# Side-chain edits at an antibody interface with a Brevundimonas DUF6894 protein

The target is a DUF6894 domain-containing protein from Brevundimonas.

Target sequence: MPRFFFDISSDRAIRDDEGEDLADTETARDVAIRIAAELLPVHTRQLAQTGRVAIIVRDENGEIIHELECRLTTRSPGAGRH

Starting antibody Fv, with heavy (HC) and light (LC) chains each numbered sequentially: VH: QVQLQESGPGLVKPSETLSLTCTVSGFSVSGSSWHWVRQAPGKGLEWLGVIKSGGRTSYNTPFTSRLTISVDTSKNQFSLKLSSVTAADTAVYYCARRKFFNGIHWGQGTLVTVSS VL: EIVLTQSPDFQSVTPKEKVTITCRASQSVEFMLHWYQQKPDQSPKLLIKHASVLASGIPSRFSGSGSGTDFTLTINSLEAEDAATYYCQQKEKGQVTFGQGTKLEIK

The predicted pose of the binder on its target:
């Protein structure tokens, strides 16, 4: 089975040096979605500050297979009424 | 379901080599990172090292001169060798697999006693 | 080397009480701090991953908090089955370390 690595990218990069064997690239994307869902509550400060947290999926050769980007966009309705 | 079972001699003489094997069921040993952790009686957990895919290893610093971790893909096993043992190496030895979603998956542990 | 220091080493506890255990890292580990429970004669069991994420099948009375160097494991209404030794664990630069352990016993 191919191996994939799941890095977390925000203000700093947290690199996955162990990886996991998964059936294919679609399974790796589904895993990245699950990781993002688990980690978003932990990264609320980074989301508020930078508006971005990403999960980077790499293969055994270091090639980026997927980039799952979690963006926060907020609007303050009262502030924009002119 | 991945299952891990430690095996090896329960008694090792001082100055000899402690040798343990972890048999992996439900998953290929060649595709993951495999850890050894030990626990002396009444003491805490002590990480020994890891063998990653591709055969790269990282060892806890005090063990770098005595520790070898290896993989046997034909038997679906990974192994620990700790040379020049003393009574201080008496412990329960755990093999383990790290899963990034569910944390570390531990074997049952096996007691190894170092005694004359 | 990152040293994890737990407090207290030992605590005698009463059922239904709130129990707090701390883990301090000698250097920042951000949120990459995990908690394990070990009952006598058993393998360790994962409780909390990534400082605050409850592991599958773990009762909601367990919670974790903190980031950087200071982390807390909380049991919000202790049950008798929670008598165990608790360990924090980190991995940085390919090195894994555990805290020295915190033993909880029932009064």
């Amino acid at each position: 089975m191919p191996r994939f690595f799941f890095d977390i990218s925000s203000d700093r990069a947290i690199r996955d040096d162990e990886g996991e064997d998964l059936a294919d690239t679609e399974t790796a994307r589904d895993v990245a979605i699950r990781i993002a869902a688990e980690l978003l509550p932990v990264h609320t400060r980074q989301l508020a500050q930078t508006g971005r947290v990403a999960i980077i999926v790499r293969d055994e050769n270091g090639e980026i297979i997927h980039e799952l980007e979690c963006r926060l966009t907020t609007r303050s309705p009262g502030a924009g009424r002119h | 379901q991945v299952q891990l079972q430690e095996s090896g001699p329960g008694l090792v003489k001082p100055s000899e080599t402690l040798s343990l094997t972890c048999t992996v069921s439900g998953f290929s040993v060649s595709g993951s990172s495999w850890h050894w952790v030990r626990q002396a009686p009444g003491k805490g957990l002590e990480w020994l090292g890891v063998i990653k895919s591709g055969g790269r290893t990282s060892y806890n610093t005090p063990f770098t001169s005595r520790l070898t971790i290896s993989v046997d893909t034909s038997k679906n096993q990974f192994s620990l060798k700790l040379s020049s043992v003393t009574a201080a190496d008496t412990a329960v030895y755990y093999c383990a697999r790290r899963k990034f979603f569910n944390g570390i998956h531990w074997g049952q542990g096996t007691l190894v006693t170092v005694s004359s | 080397e990152i040293v994890l220091t737990q407090s207290p080493d030992f605590q005698s506890v009463t059922p239904k009480e709130k129990v707090t255990i701390t883990c301090r890292a000698s250097q920042s580990v951000e949120f990459m701090l995990h908690w394990y429970q070990q009952k006598p004669d058993q393998s360790p069991k994962l409780l909390i991953k990534h400082a605050s994420v409850l592991a599958s099948g773990i009762p909601s009375r367990f919670s974790g908090s903190g980031s950087g160097t200071d982390f807390t494991l909380t049991i919000n209404s202790l049950e008798a089955e929670d008598a165990a030794t608790y360990y924090c664990q980190q991995k940085e630069k390919g090195q894994v370390t555990f805290g020295q352990g915190t033993k909880l016993e029932i009064k």

All structures and changes in binding described here come from computation, not from measurement.

## The heavy-chain loops and their periphery

The first mutant carries HC S58T, at a CDR-H2 serine that has no stable contact with the target. The interaction is predicted to be preserved, and the starting sequence remains the working design. The threonine also makes no lasting contact, which probably explains why its extra methyl group matters little.

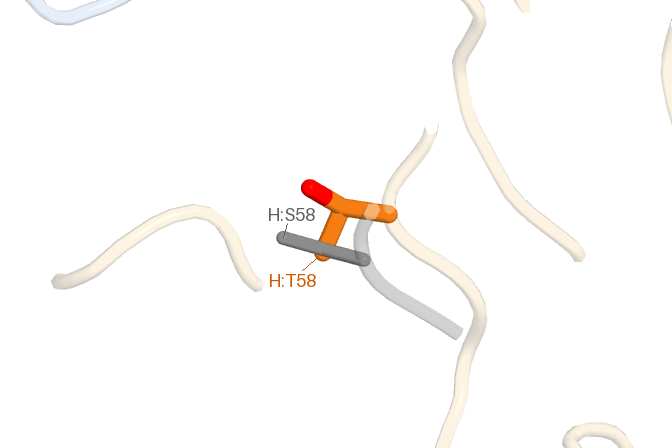
HC S58T, with the old side chain in gray and the new in orange; target residues, blue in other close-ups, are too distant to appear. Only one of the repeated predictions is pictured each time, with dashes for its possible hydrogen bonds; a bond that most other predictions lack is treated as absent in the text.

HC G31Y and HC R56H together replace a glycine that grazes target R3 and D21 and an arginine that grazes target D17. The computed result is a loss of binding relative to the working design. The mutant cannot be placed reliably on the target. A tyrosine may be too large for the space left by glycine, but the effects of the two edits cannot be separated.

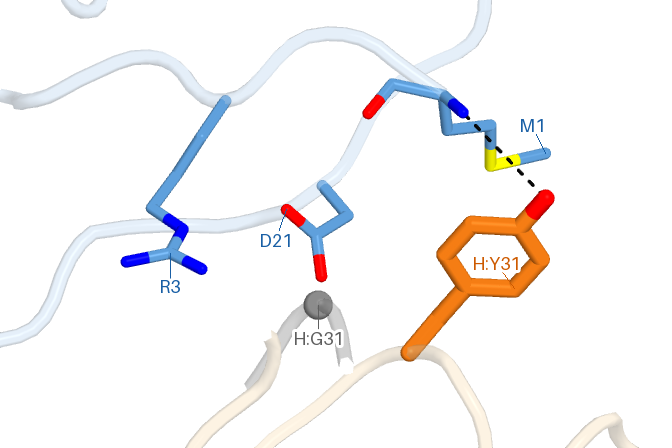
HC G31Y beside target M1, R3 and D21.

The next mutant combines HC S32D, at a serine in marginal contact with target R3, and HC R98N, at an arginine that lies against target E18 and forms a salt bridge with it. The predicted binding outlook is negative, and no dependable complex emerges. Adding an acid while removing a base plausibly suits this acidic stretch of the target poorly.

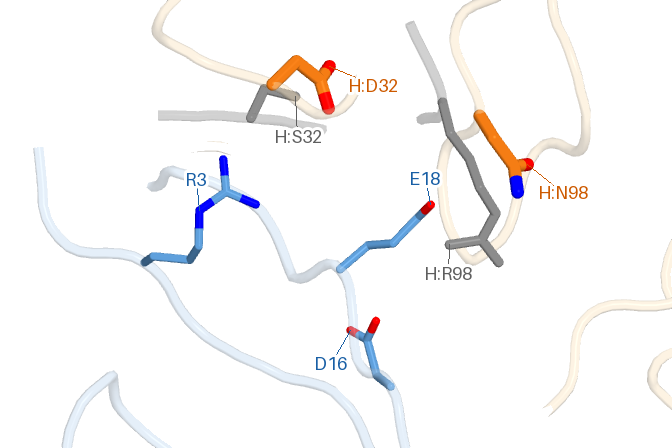
HC R98N and HC S32D with target R3, D16 and E18.

HC S28P and LC V96T alter positions in CDR-H1 and CDR-L3, neither of which steadily touches the target. In silico the pair looks like an upgrade in binding, and both edits enter the working design. The new residues make no steady contact either, but hydrogen bonds appear from HC S33 to target E18 and from HC S53 to target D21, while LC E30 comes near the like charge of target D11. Proline may stiffen its loop in a useful shape, although the threonine could equally be responsible.

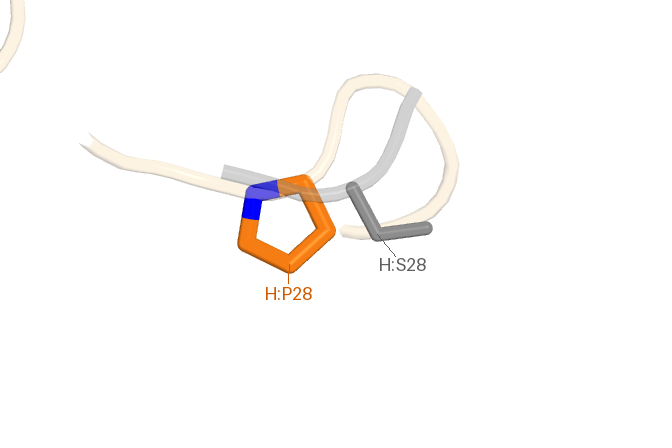
HC S28P, with no target residue near enough to be drawn.

In this working design, HC G31 shares a backbone hydrogen bond with target D21, and HC F101 rests against target I8, I35 and L39. After HC G31H and HC F101M, the binder is expected to show a large loss in affinity. The model finds no convincing binding mode. Histidine may obstruct the close approach of the backbones, methionine may cover the hydrophobic patch less well than a ring, or both may apply.

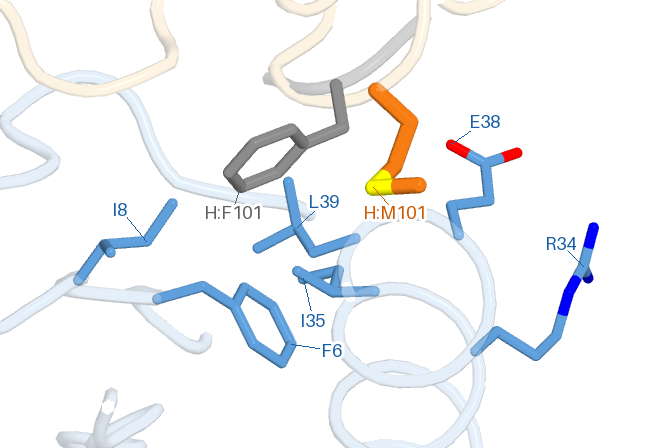
HC F101M among target F6, I8, R34, I35, E38 and L39.

## The light chain and the target helix

LC K49N changes a framework lysine that forms a salt bridge with target E38. Modelled binding is probably looser than that of the working design. The antibody adopts a different pose, in which the asparagine only brushes target V42. A short, neutral amide cannot replace the ion pair, which suggests that this lysine helps to orient the light chain on the helix.

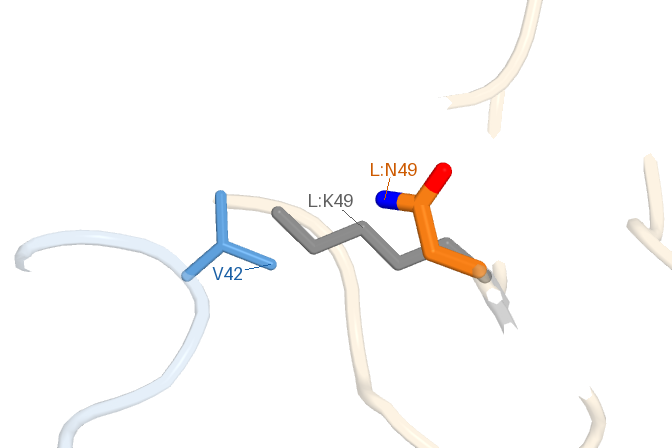
LC K49N near target V42, with the old binder laid onto the new pose.

LC H50Y and LC S52A edit two CDR-L2 residues that each make only slight contact with target V42. In this mutant the predicted interaction is strengthened, and both edits are carried forward. LC Y50 lies against target L39 and makes a backbone hydrogen bond with target H43, while LC A52 settles onto target V42, which LC F31 no longer covers. HC S30 also gains a backbone hydrogen bond to target R3. The larger ring and the small nonpolar side chain both seem suited to this hydrophobic helix face, though neither is tested alone.

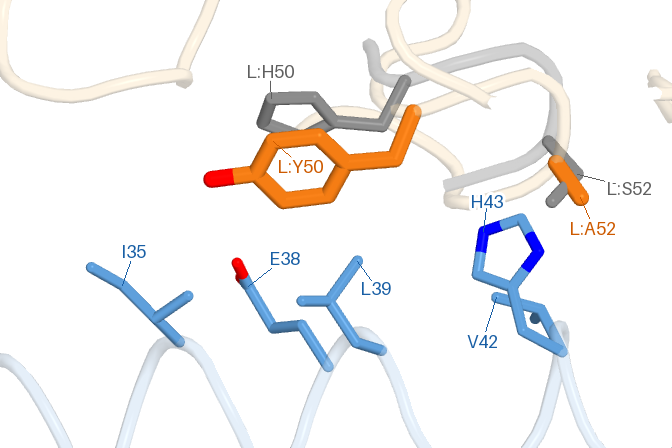
LC H50Y and LC S52A against target I35, E38, L39, V42 and H43.

LC V29A shortens a valine at the edge of target R12, and its partner LC A52D replaces the alanine resting on target V42. When binding is computed, the result is a large loss relative to the working design, with no trustworthy pose. A carboxylate pressed against a valine would be costly to desolvate, and the smaller residue at LC 29 may also unsettle CDR-L1.

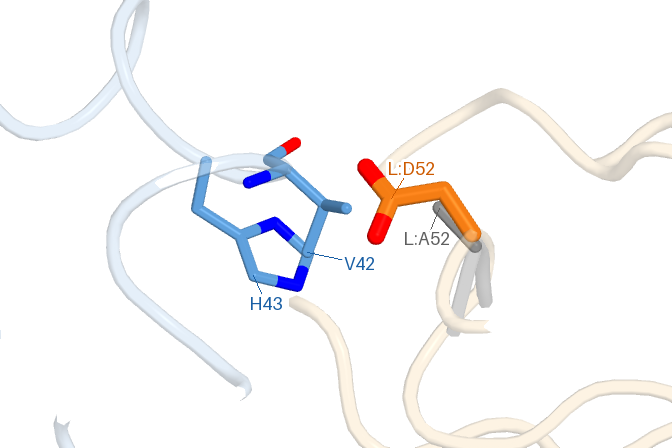
LC A52D near target V42 and H43, with the mutant laid onto the earlier design's pose.

## The acidic loop and its hydrophobic neighbors

HC R98N now appears with LC F31I. The arginine is salt-bridged to target E18, and the phenylalanine spans target I8, I14, L39 and H43. The outlook for predicted binding is strongly negative. The pose shifts, HC N98 touches target E18 without pairing with its charge, and LC I31 retains only target H43. Hydrogen bonds from CDR-H1 to target E18, E20 and D21 disappear, and new contacts, including a salt bridge from HC K99 to target E20, apparently fail to compensate.

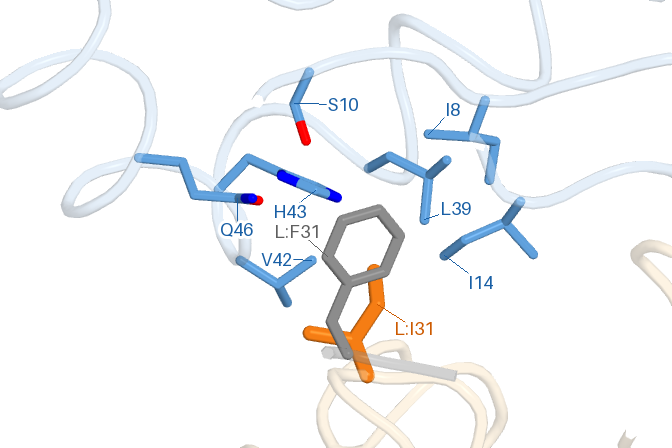
LC F31I with target I8, S10, I14, L39, V42, H43 and Q46.

LC F31I alone replaces the same ring and leaves HC R98 in place. Checked in silico, it looks like a downgrade in binding. The isoleucine reaches target I14 and H43 but not I8 or L39, and heavy-chain contacts with target D17, E20 and D21 lapse. A branched side chain seems too short to span this surface. The loss is milder than in the double mutant, implying that HC R98N carries a cost of its own there.

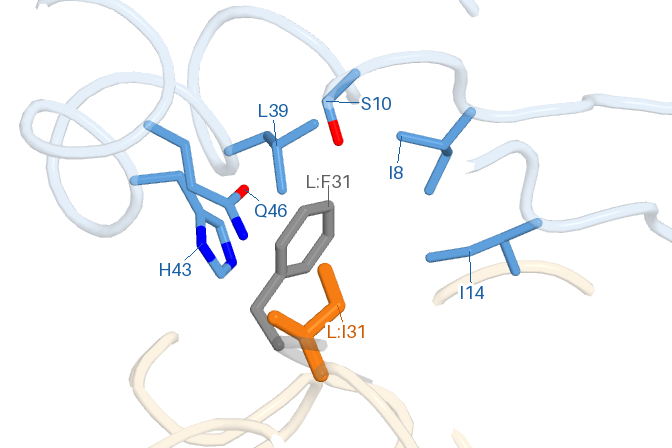
LC F31I as a single edit, with target I8, S10, I14, L39, H43 and Q46.

In CDR-H3, HC R97 forms a salt bridge with target E20, and HC N102 just reaches target E38. After HC R97K and HC N102W, affinity is expected to be on a par with the working design, which stays unchanged. The lysine keeps the salt bridge, while the tryptophan finds no steady partner. Either base appears adequate at HC 97, and the added bulk at HC 102 brings no evident benefit.

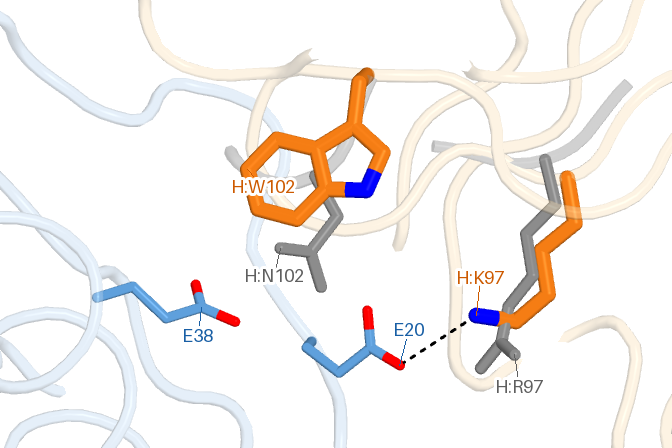
HC R97K and HC N102W with target E20 and E38.

HC S33V replaces a serine hydrogen-bonded to target E18, and HC F100Y adds a hydroxyl to a ring lying against target F6, E20, L22 and V31. The prediction flags this mutant as probably looser than the working design. The valine still touches target E18 but has no hydroxyl to offer it, and the tyrosine loses target F6 and L22. Neighboring CDR-H1 hydrogen bonds also vanish. Each edit may have a polarity that its site disfavors.

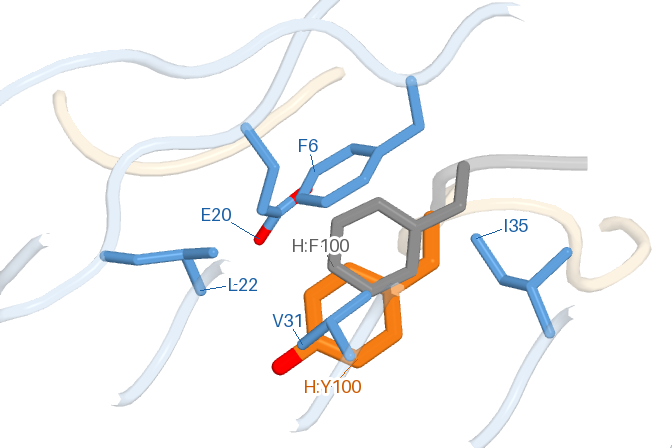
HC F100Y among target F6, E20, L22, V31 and I35.

## Close contacts and supporting positions

HC H35K changes a histidine in light contact with target E18, and LC A52V enlarges the alanine on target V42. The modelled interaction is greatly weakened, and the bound arrangement becomes uncertain. Lysine might seem a natural partner for glutamate, but it may fit poorly at the base of CDR-H1. Valine may also crowd the helix, since both larger replacements for LC A52 occur in strongly disfavored pairs.

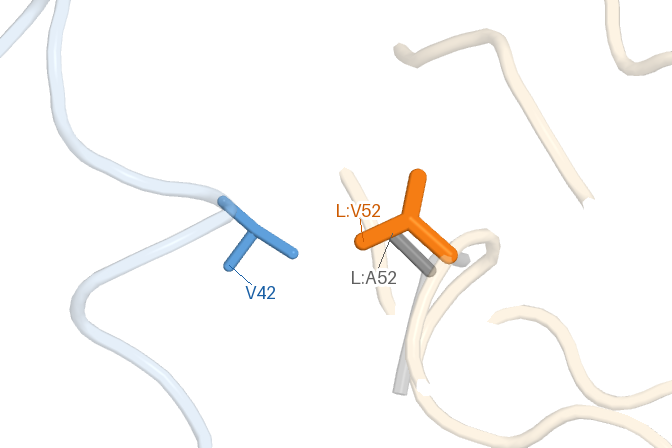
LC A52V beside target V42.

HC G31S is a single edit to the glycine whose backbone bonds to that of target D21. Computed binding shows a large loss relative to the working design. The serine only skims target D21, and HC S30, S32 and S33 lose their hydrogen bonds to target R3, E20 and E18. The loop probably needs the backbone freedom or close approach that glycine allows, which would also fit the earlier mutants with tyrosine and histidine here.

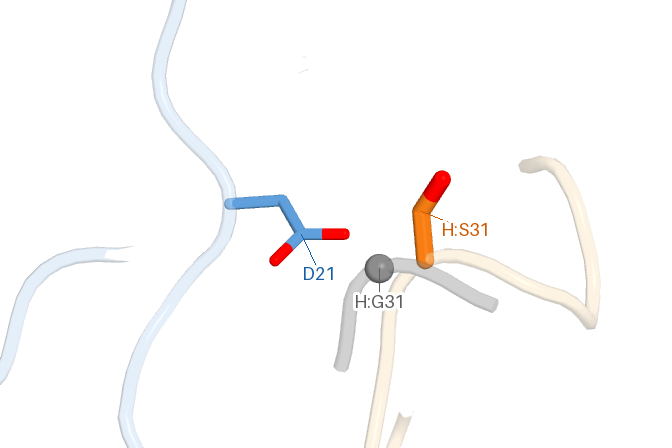
HC G31S beside target D21.

HC V50H, at a valine that scarcely reaches target E18, is paired with LC M32L, at a methionine resting on target I14. The modelled binding outlook is negative. The leucine keeps target I14, the histidine makes no stable contact, and HC K52 and S53 lose contacts along target D17 to G19. The location of these losses hints that histidine disturbs CDR-H2, but the leucine cannot be excluded.

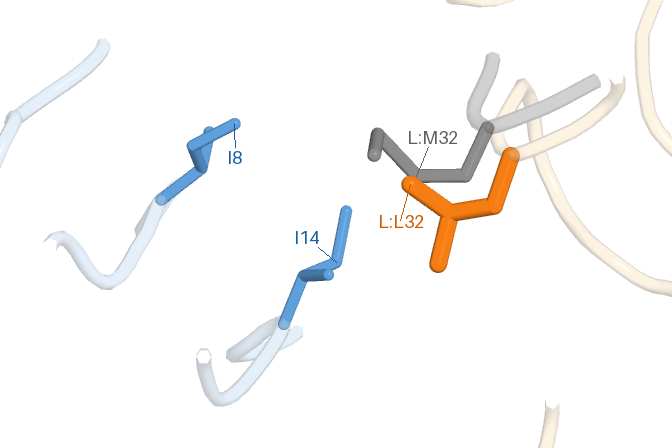
LC M32L with target I8 and I14.

HC G103L gives a side chain to a CDR-H3 glycine that has no steady target contact. In silico this looks like an improvement in binding, and the edit joins the working design. The leucine itself stays clear of the target, but HC R98 gains salt bridges with target D16 and E20 and a hydrogen bond to the backbone of target G19. HC S30, G31 and S32 give up hydrogen bonds, so those bonds appear dispensable in this arrangement. Leucine may reshape CDR-H3 so that the arginine engages the acidic loop more fully.

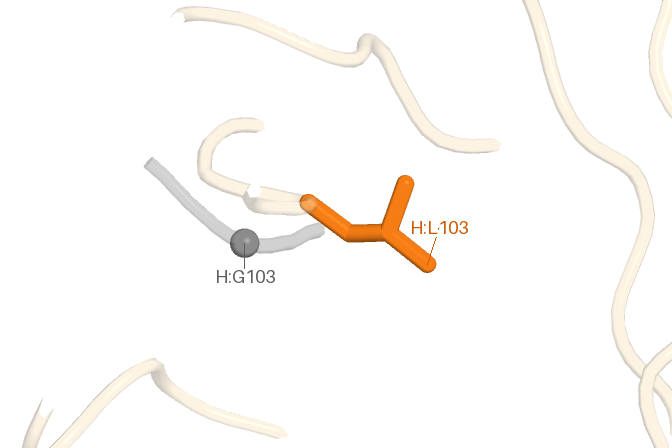
HC G103L, with the old binder laid onto the new pose and no target residue close enough to be drawn.

## The interface as a whole

The best design overall carries HC S28P, HC G103L, LC H50Y, LC S52A and LC V96T. It is predicted to bind far better than the starting antibody, and its interface is modelled with confidence.

Final sequence: VH: QVQLQESGPGLVKPSETLSLTCTVSGFPVSGSSWHWVRQAPGKGLEWLGVIKSGGRTSYNTPFTSRLTISVDTSKNQFSLKLSSVTAADTAVYYCARRKFFNLIHWGQGTLVTVSS VL: EIVLTQSPDFQSVTPKEKVTITCRASQSVEFMLHWYQQKPDQSPKLLIKYAAVLASGIPSRFSGSGSGTDFTLTINSLEAEDAATYYCQQKEKGQTTFGQGTKLEIK

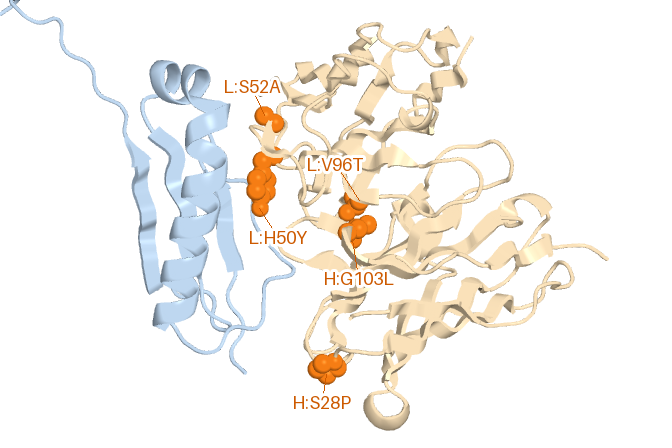
The final complex, with the target in pale blue, the binder in pale orange and the side chains that differ from the start as orange spheres.

The predictions favor a binder that meets the target's acidic loop, D16 to E20, with positive charge and hydrogen-bond donors. HC R98 is central, supported by HC K52 and LC K91, with HC S33 and H35 beside target E18. Further out, LC K49 pairs with target E38 and LC E92 with target R12.

On the adjoining hydrophobic surface, the predictions favor phenylalanines at HC 100, HC 101 and LC 31, methionine at LC 32, and tyrosine at LC 50 with a small alanine at LC 52 against the helix. Loop shape also appears to matter, with glycine preferred at HC 31, leucine at HC 103, and HC P28 together with LC T96, although the last three make no steady contact.

The clearest changes to avoid, each predicted to weaken binding on its own, are adding a side chain at HC 31, neutralizing LC K49 and removing the ring at LC 31. Paired edits argue more tentatively against neutralizing HC R98, altering the CDR-H3 phenylalanines, and placing charge or bulk against target V42.